Interviewer: The target is N-acetyl-gamma-glutamyl-phosphate reductase from Gammaproteobacteria, an enzyme of arginine biosynthesis; the chain used here may be only one domain of it. The binder is an antibody Fv, with heavy chain HC and light chain LC, each numbered sequentially along the chain as shown.

Target: MLNTLIVGASGYAGAELVTYVNRHPDMTITALTVSAQSNDAGKLISDLHPQLKGIVDLPLQPMSDISEFSGGVDVVFLRHRA

Starting binder: VH: EVKLEESGGGLVQPGGSMKLSCAASGFPFGFLDMDWVRQSPEKGLEWVAEIASKADGYAIHYAESVKGRFTVSRDDSKSSVYLQMNSLRAEDTGIYYCSGSALEYWGQGTLVTVSA VL: QVVLTQSPGIMSASPGEKVTITCSASSSVSYMYWFQQKPGTSPKLWIYSTSNLASGVPARFRGSGSGTSYSLTISRMEAEDAATYYCQQYDDESDTFGGGTKLEIK

The two are predicted to dock like this:
């Protein structure tokens, strides 16, 4: 079981990665992060993407909190400008 | 597990054209941004181009130094990204890397030499 | 476009010494990324989003900074840390890299 971190998870591409990882038999979502300044910090991913409600209801954590996962993450997906 | 393999490099004359390919496996290619980065002794690492995932509309960005000469594209059904290079200059000489997931994963690179 | 200036360009450190490599941006950036490269190999993501260590990176590495001033620190130099380190940032339109810092073991 691969523990997976999705960085910059709040947008449409992030939601599609969440769906992919959630359906993947060998992967599990450890955390979803956004920038510490994001208006979406603390919201559930399913609040932003209603198709995930009842499927993936994980919080979007500020990037500054990621150090709490040290040693427990096997895979990271990074998101950028688009 | 993750593999990126660039191909298509070689020797070309100034003003010539060349197309690079990158075949990817071991990650969810269609969901990730893909980039080209080049490296030379004179300039170090230099980002060249990015093509975003389908969910981000395949948005494309180029370094100013290659705009109008280079075209990036992807084929998600083949898990491949391409770089068409036209009007090549000596300054384009370098090792060209394919990279995925915001420069997280890197191939081994393919050498492009532009020399008369 | 944002210009990244790394300092020093080259340096040496003995085993156990603290090492600090700096990256100065020509204008404010949100996050800095760091790559390690050894001769004959591709760059490796080393630190992402300013302060987060990539998988497999030893805990002796630390990234820090904000605005225009960022650094990579090694608390105690090891022989395997000898490499070239590049900083990188991106904005809405482009990515830029620093010129690199070659770190050698004494």
């Amino acid at each position: 079981m691969l523990n997976t971190l999705i960085v910059g998870a709040s947008g449409y591409a992030g939601a599609e990665l969440v769906t992919y990882v959630n359906r993947h038999p060998d992967m599990t979502i450890t955390a979803l992060t956004v920038s510490a300044q994001s208006n979406d910090a603390g919201k559930l991913i399913s609040d932003l993407h209603p198709q995930l409600k009842g499927i993936v209801d994980l919080p979007l954590q500020p990037m500054s909190d990621i150090s709490e996962f040290s040693g427990g993450v096997d895979v990271v997906f990074l998101r950028h400008r688009a | 597990e993750v593999k990126l393999e660039e191909s298509g490099g070689g020797l070309v004359q100034p003003g010539g054209s060349m197309k690079l390919s990158c075949a990817a496996s071991g990650f969810p290619f269609g969901f990730l941004d893909m980039d080209w980065v080049r490296q030379s002794p004179e300039k170090g690492l230099e980002w060249v181009a990015e093509i975003a995932s389908k969910a981000d509309g395949y948005a494309i960005h180029y370094a100013e130094s290659v705009k109008g000469r280079f075209t990036v594209s992807r084929d998600d059904s083949k898990s491949s990204v391409y770089l068409q290079m036209n009007s090549l200059r000596a300054e384009d000489t370098g090792i060209y890397y394919c990279s995925g997931s915001a420069l997280e994963y890197w191939g081994q690179g393919t050498l492009v030499t532009v020399s008369a | 476009q944002v210009v990244l200036t790394q300092s020093p360009g080259i340096m040496s450190a003995s085993p156990g010494e603290k090492v600090t490599i700096t990256c100065s941006a020509s204008s404010s950036v949100s996050y800095m990324y760091w790559f390690q490269q050894k001769p004959g190999t591709s760059p490796k993501l080393w630190i992402y989003s300013t302060s987060n260590l990539a998988s497999g990176v030893p805990a002796r590495f630390r990234g820090s900074g904000s605005g225009t001033s960022y650094s990579l620190t090694i608390s105690r130099m090891e022989a395997e840390d000898a490499a070239t380190y590049y900083c990188q940032q991106y904005d809405d339109e482009s990515d830029t890299f620093g010129g690199g810092t070659k770190l050698e073991i004494k």

How does the starting design sit?

Designer: Both chains cover a patch of helix, strand and loop. HC F31, in CDR-H1, lies against target E16, L17 and Y20, and its neighbour L32 covers target L17 and F77. Acids face two target arginines: HC D33 and D56 pair with R79, while HC E50 and LC D95 pair with R81. LC Y48, a framework residue, rests on target L5, V76 and L78. Structures and verdicts alike are computed, and no experiment stands behind either.

Interviewer: Trial 1 is HC F31→Y/D33→T, both in CDR-H1. What happens?

Designer: Predicted binding is far weaker, so the parent stays the starting design. F31 covers target E16, L17 and Y20; D33 holds a salt bridge with target R79 and a hydrogen bond to H80. The model can't place the variant with confidence, so there are no new contacts to compare. One likely factor is that threonine has no charge to offer R79, but the two edits aren't separated.

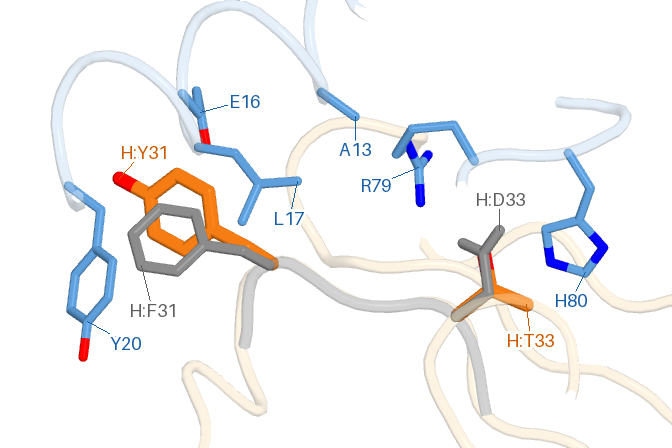
HC F31→Y/D33→T laid onto the earlier pose, near target E16, L17, Y20, R79 and H80, with the old side chains gray, the new ones orange and the target's residues blue. The close-ups each come from a single predicted structure, whose polar contacts are dashed; the description keeps to bonds found in a majority of the models.

Interviewer: Trial 2 is HC F31→K/D33→H/S101→W with LC D95→Q. How does it fare?

Designer: Predicted binding is again far weaker, and the parent is unchanged. Besides the two CDR-H1 positions, this set alters S101 in CDR-H3, whose side chain hydrogen-bonds to the backbone of target L78, and LC D95 in CDR-L3, which pairs with target R81. Once more no reliable pose emerges. Replacing two acids that face arginines probably hurts, though four edits together leave no single culprit.

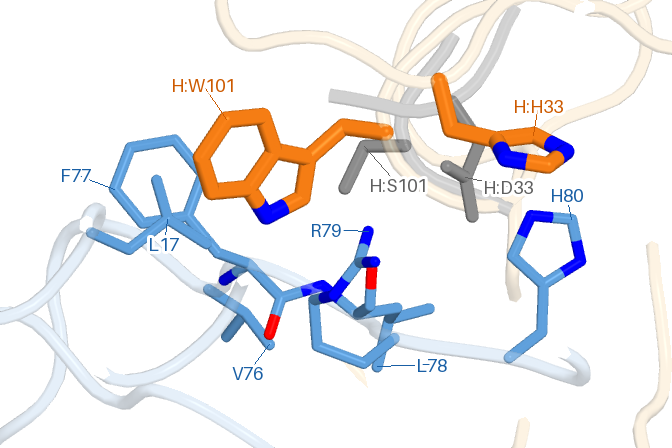
HC D33→H and S101→W laid onto the earlier pose, near target L17, V76, F77, L78, R79 and H80.

Interviewer: Trial 3 is a single edit in CDR-H3, HC Y105→F. Does losing one hydroxyl matter?

Designer: It does: predicted binding is stronger, and F105 joins the parent. Y105 only grazes target V75 and V76, whereas F105 packs against target F77. Elsewhere, HC L32 loses its contact with target L17. The likely reason is that a ring without a hydroxyl suits a nonpolar neighbour better.

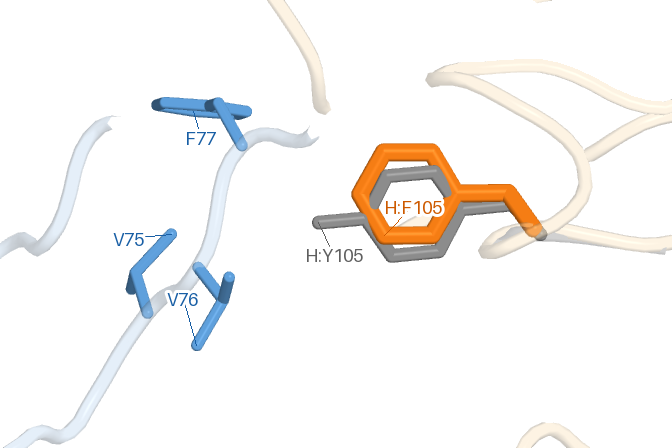
HC Y105→F beside target V75, V76 and F77.

Interviewer: Trial 4 returns to CDR-H1 with HC F31→K, plus LC S94→Q in CDR-L3. Where does that land?

Designer: Predicted binding is about the same, so the parent stays. K31 still covers target E16, L17 and Y20 and adds a salt bridge with E16, as opposite charges would allow. LC Q94 keeps the hydrogen bond that S94's backbone makes to target R81. HC L32 regains target L17, while F105 lets go of F77. The contacts don't show why the extra salt bridge brings no predicted gain.

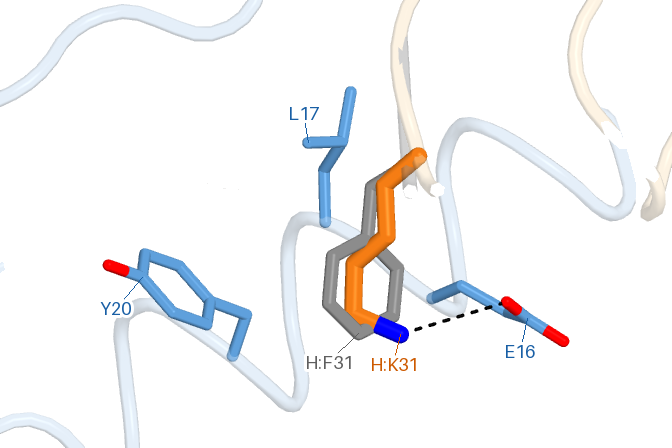
HC F31→K beside target E16, L17 and Y20.

Interviewer: Trial 5 puts a large aromatic in CDR-H3, HC E104→F, with LC S30→L in CDR-L1. Outcome?

Designer: Predicted binding is weaker; neither edit is kept. That's instructive, because F104 touches more than E104 did: target V73 and D74 as well as V76. LC S30 merely brushes target Q37, and L30 has no steady contact. But the whole pose shifts. HC F31 trades target Y20 for L78, A55 leaves A13, and D33 loses its salt bridge with R79. Losing that charge pair may outweigh the added nonpolar contact.

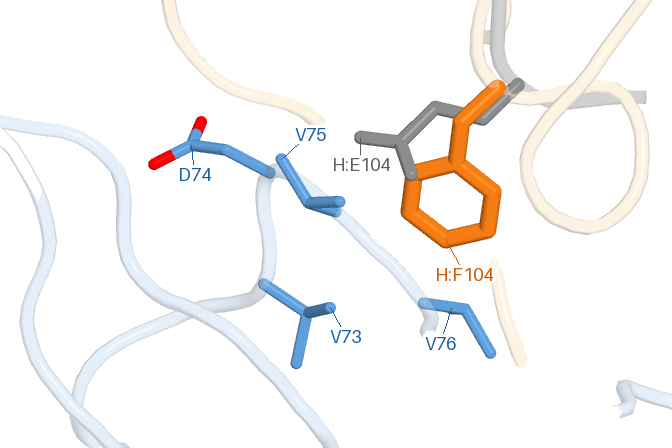
HC E104→F, with the old binder laid onto the new pose, near target V73, D74, V75 and V76.

Interviewer: Trial 6 pairs HC F31→L with LC N52→F in CDR-L2. What do the predictions say?

Designer: Stronger predicted binding, and both edits enter the parent. HC L31 holds the same three target residues as F31: E16, L17 and Y20. The clearer change is on the light chain, where N52 sits loosely near target S67 and S70 but F52 packs on M63 and F69. A nonpolar ring plausibly suits those two better than a polar amide. HC L32 also regains target L17, and F105 again loses F77. The gain belongs to the pair, since neither edit is tested alone.

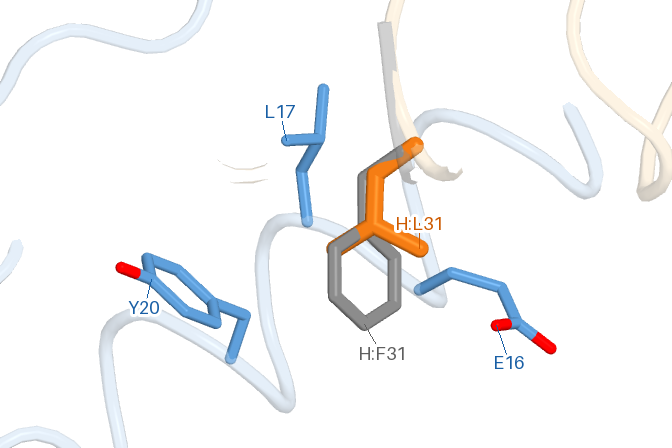
HC F31→L beside target E16, L17 and Y20.

Interviewer: Trial 7 is LC D91→T, in CDR-L3. Does removing that acid change anything?

Designer: Predicted binding barely moves, and the parent keeps D91. Residue 91 meets target R81 through a backbone hydrogen bond, and T91 makes the same one, which probably explains why the side chain matters little. Around it, HC E50 gains packing on R81, while LC F52 loses F69 and S94 loses its backbone hydrogen bond to R81.

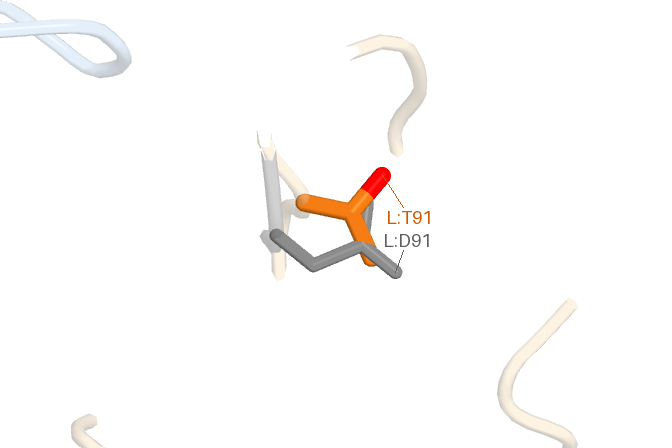
LC D91→T, with no target residue close enough to be drawn.

Interviewer: Trial 8 is broader: HC S101→T with LC Y33→L/Y48→H/Y90→I. How does it come out?

Designer: Weaker in predicted binding, so the parent stands. HC T101 only grazes target L78, without S101's hydrogen bond to its backbone. LC H48 keeps target V76 and L78 but gives up L5, and I90 has just a marginal touch on H80, where Y90 packs. LC L33 barely reaches L78; Y33 had no steady contact. LC Y31 also loses its hydrogen bond to the backbone of target A36. New contacts to target S70 and H80 don't make up for this. Swapping tyrosines for smaller side chains likely costs cover, but the four edits can't be ranked.

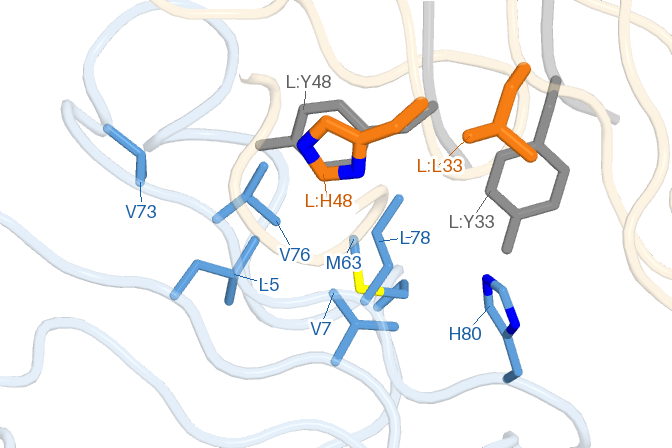
LC Y33→L and Y48→H near target L5, V7, M63, V73, V76, L78 and H80.

Interviewer: Trial 9 is LC D91→N/S94→N, both in CDR-L3. And the verdict?

Designer: No real change in predicted binding; the parent is kept. Both positions reach target R81 through backbone hydrogen bonds, and both asparagines preserve them. As in trial 7, the side chains there seem to have latitude.

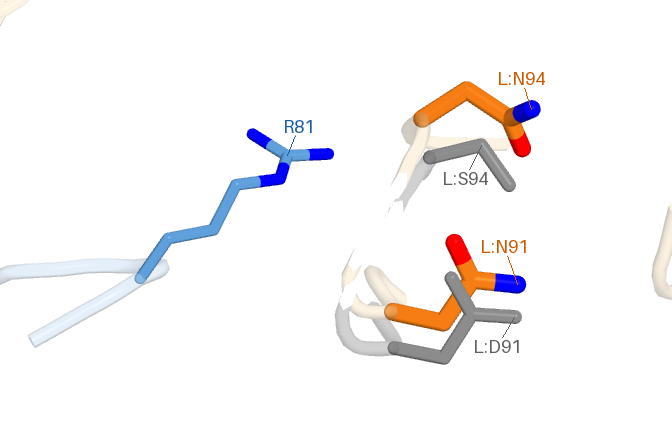
LC D91→N and S94→N beside target R81.

Interviewer: Trial 10 combines HC A102→G in CDR-H3 with LC A54→I/D91→T/D92→S. What follows?

Designer: Predicted binding is stronger, and all four edits join the parent. HC A102 packs on target L78 and H80; G102 gives that up for a backbone hydrogen bond to H80. LC S92 gains a backbone hydrogen bond to target R81, which D92 only grazes. T91 keeps its own, and I54 comes marginally near V76. HC E50 also packs on R81, and LC S55 on D74. The added hydrogen bonds may help, but the credit is shared; D91→T alone was neutral in trial 7.

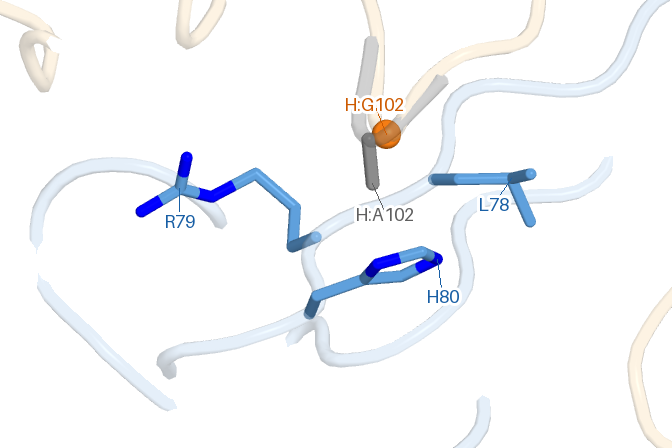
HC A102→G beside target L78, R79 and H80.

Interviewer: Trial 11 is LC Y33→V/T91→D, which puts the original aspartate back at 91. Result?

Designer: Far weaker predicted binding; the parent stays. The binder settles in a different pose. LC Y33 has only a marginal touch on target H80, and V33 an equally slight one on A36. D91 loses the backbone hydrogen bond to R81 that T91 makes. Yet aspartate held that bond in earlier parents, so it isn't unsuitable in itself. The contacts don't settle which edit is responsible.

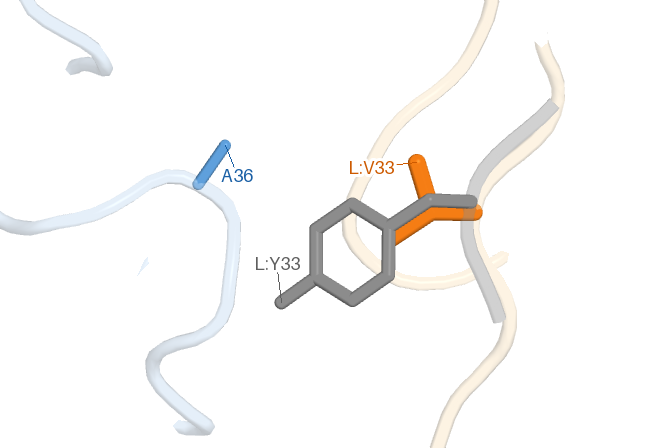
LC Y33→V, with the old binder laid onto the new pose, near target A36.

Interviewer: Trial 12 is LC S55→T/D95→N. Both changes look small. Are they?

Designer: Not to the model: predicted binding is far weaker, and the parent is unchanged. S55, in CDR-L2, packs on target D74, and D95 forms a salt bridge with R81. The variant has no trustworthy pose. Asparagine is close to aspartate in size but lacks its charge, a likely handicap opposite an arginine. S55→T can't be cleared, though.

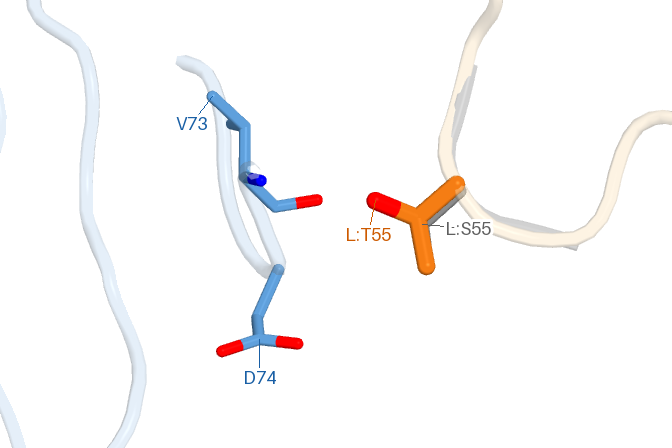
LC S55→T laid onto the earlier pose, near target V73 and D74.

Interviewer: Trial 13 is LC S92→D alone, reversing one edit from trial 10. Does it matter?

Designer: Predicted binding is about the same, and the parent keeps S92. D92 makes the same backbone hydrogen bond to target R81. So serine's side chain probably isn't what carries trial 10's gain.

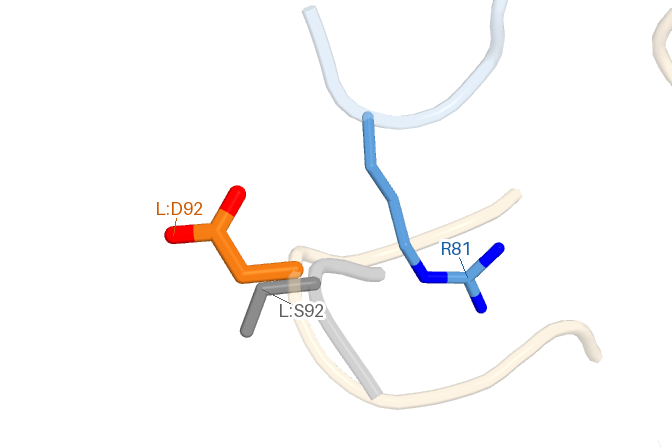
LC S92→D beside target R81.

Interviewer: Trial 14 is HC F105→T with LC S49→R in CDR-L2. What happens?

Designer: Predicted binding is far weaker, and the parent stays. HC F105 has no steady target contact by now, while LC S49 packs on target M63. The variant can't be placed confidently. A large charged arginine is probably a poor replacement for a small serine beside nonpolar M63, but losing F105 may contribute too.

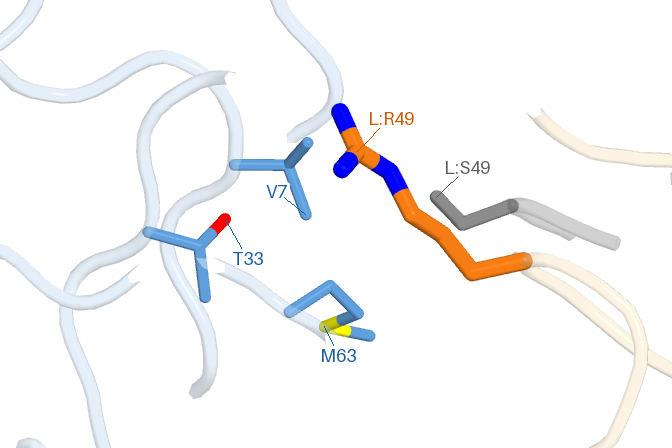
LC S49→R near target V7, T33 and M63.

Interviewer: Trial 15 is HC L32→S in CDR-H1 with LC Q88→L in CDR-L3. How does that do?

Designer: Predicted binding is weaker, and the parent holds. HC L32 packs on target L17 and F77; S32 touches nothing steadily, as a small polar side chain offers little to nonpolar neighbours. LC residue 88 only grazes target H80 either way, so suspicion leans toward position 32 without proof.

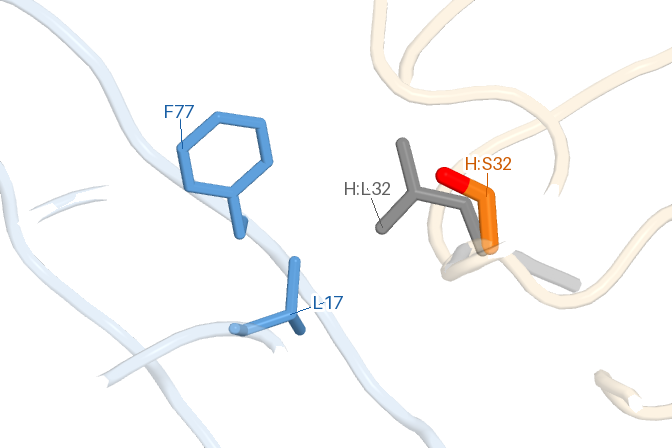
HC L32→S beside target L17 and F77.

Interviewer: So which design is best overall?

Designer: The parent from trial 10, with HC F31→L/A102→G/Y105→F and LC N52→F/A54→I/D91→T/D92→S. Its predicted binding is far stronger than the starting design's.

Best design: VH: EVKLEESGGGLVQPGGSMKLSCAASGFPFGLLDMDWVRQSPEKGLEWVAEIASKADGYAIHYAESVKGRFTVSRDDSKSSVYLQMNSLRAEDTGIYYCSGSGLEFWGQGTLVTVSA VL: QVVLTQSPGIMSASPGEKVTITCSASSSVSYMYWFQQKPGTSPKLWIYSTSFLISGVPARFRGSGSGTSYSLTISRMEAEDAATYYCQQYTSESDTFGGGTKLEIK

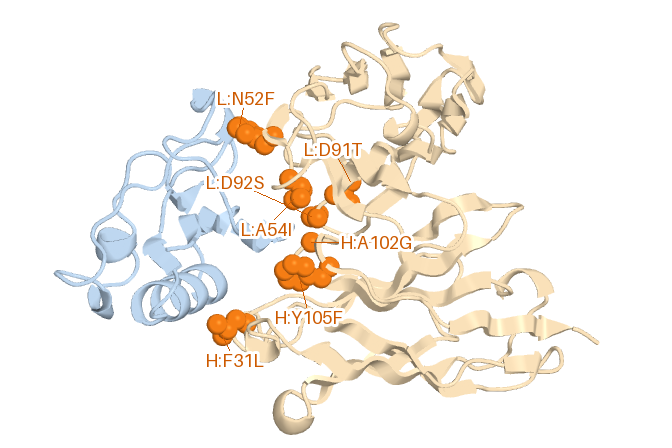
The whole final complex, with the target pale blue, the binder pale orange and the side chains that differ from the start as orange spheres.

Interviewer: What does this target want from a binder?

Designer: The predictions favor acids facing the arginines: HC D33 and D56 toward target R79, HC E50 and LC D95 toward R81. Every trial that replaces D33 or D95 is predicted far weaker, though always alongside other edits; D56 and E50 are never varied.

They also favor nonpolar cover. HC L32 suits target L17 and F77, and LC F52 suits M63 and F69. HC 31 tolerates phenylalanine, leucine or lysine over E16, L17 and Y20. Phenylalanine beats tyrosine at HC 105, the clearest single-edit gain. Keeping LC Y48 and Y90, and HC S101 for its hydrogen bond to L78's backbone, looks prudent.

LC 91, 92 and 94 mostly meet R81 through their backbones, so several side chains serve there. What to avoid is neutralizing the acids, putting a small polar residue at HC 32 or a bulky charge at LC 49, and counting added contact as a gain when the pose shifts, as with HC E104→F/LC S30→L.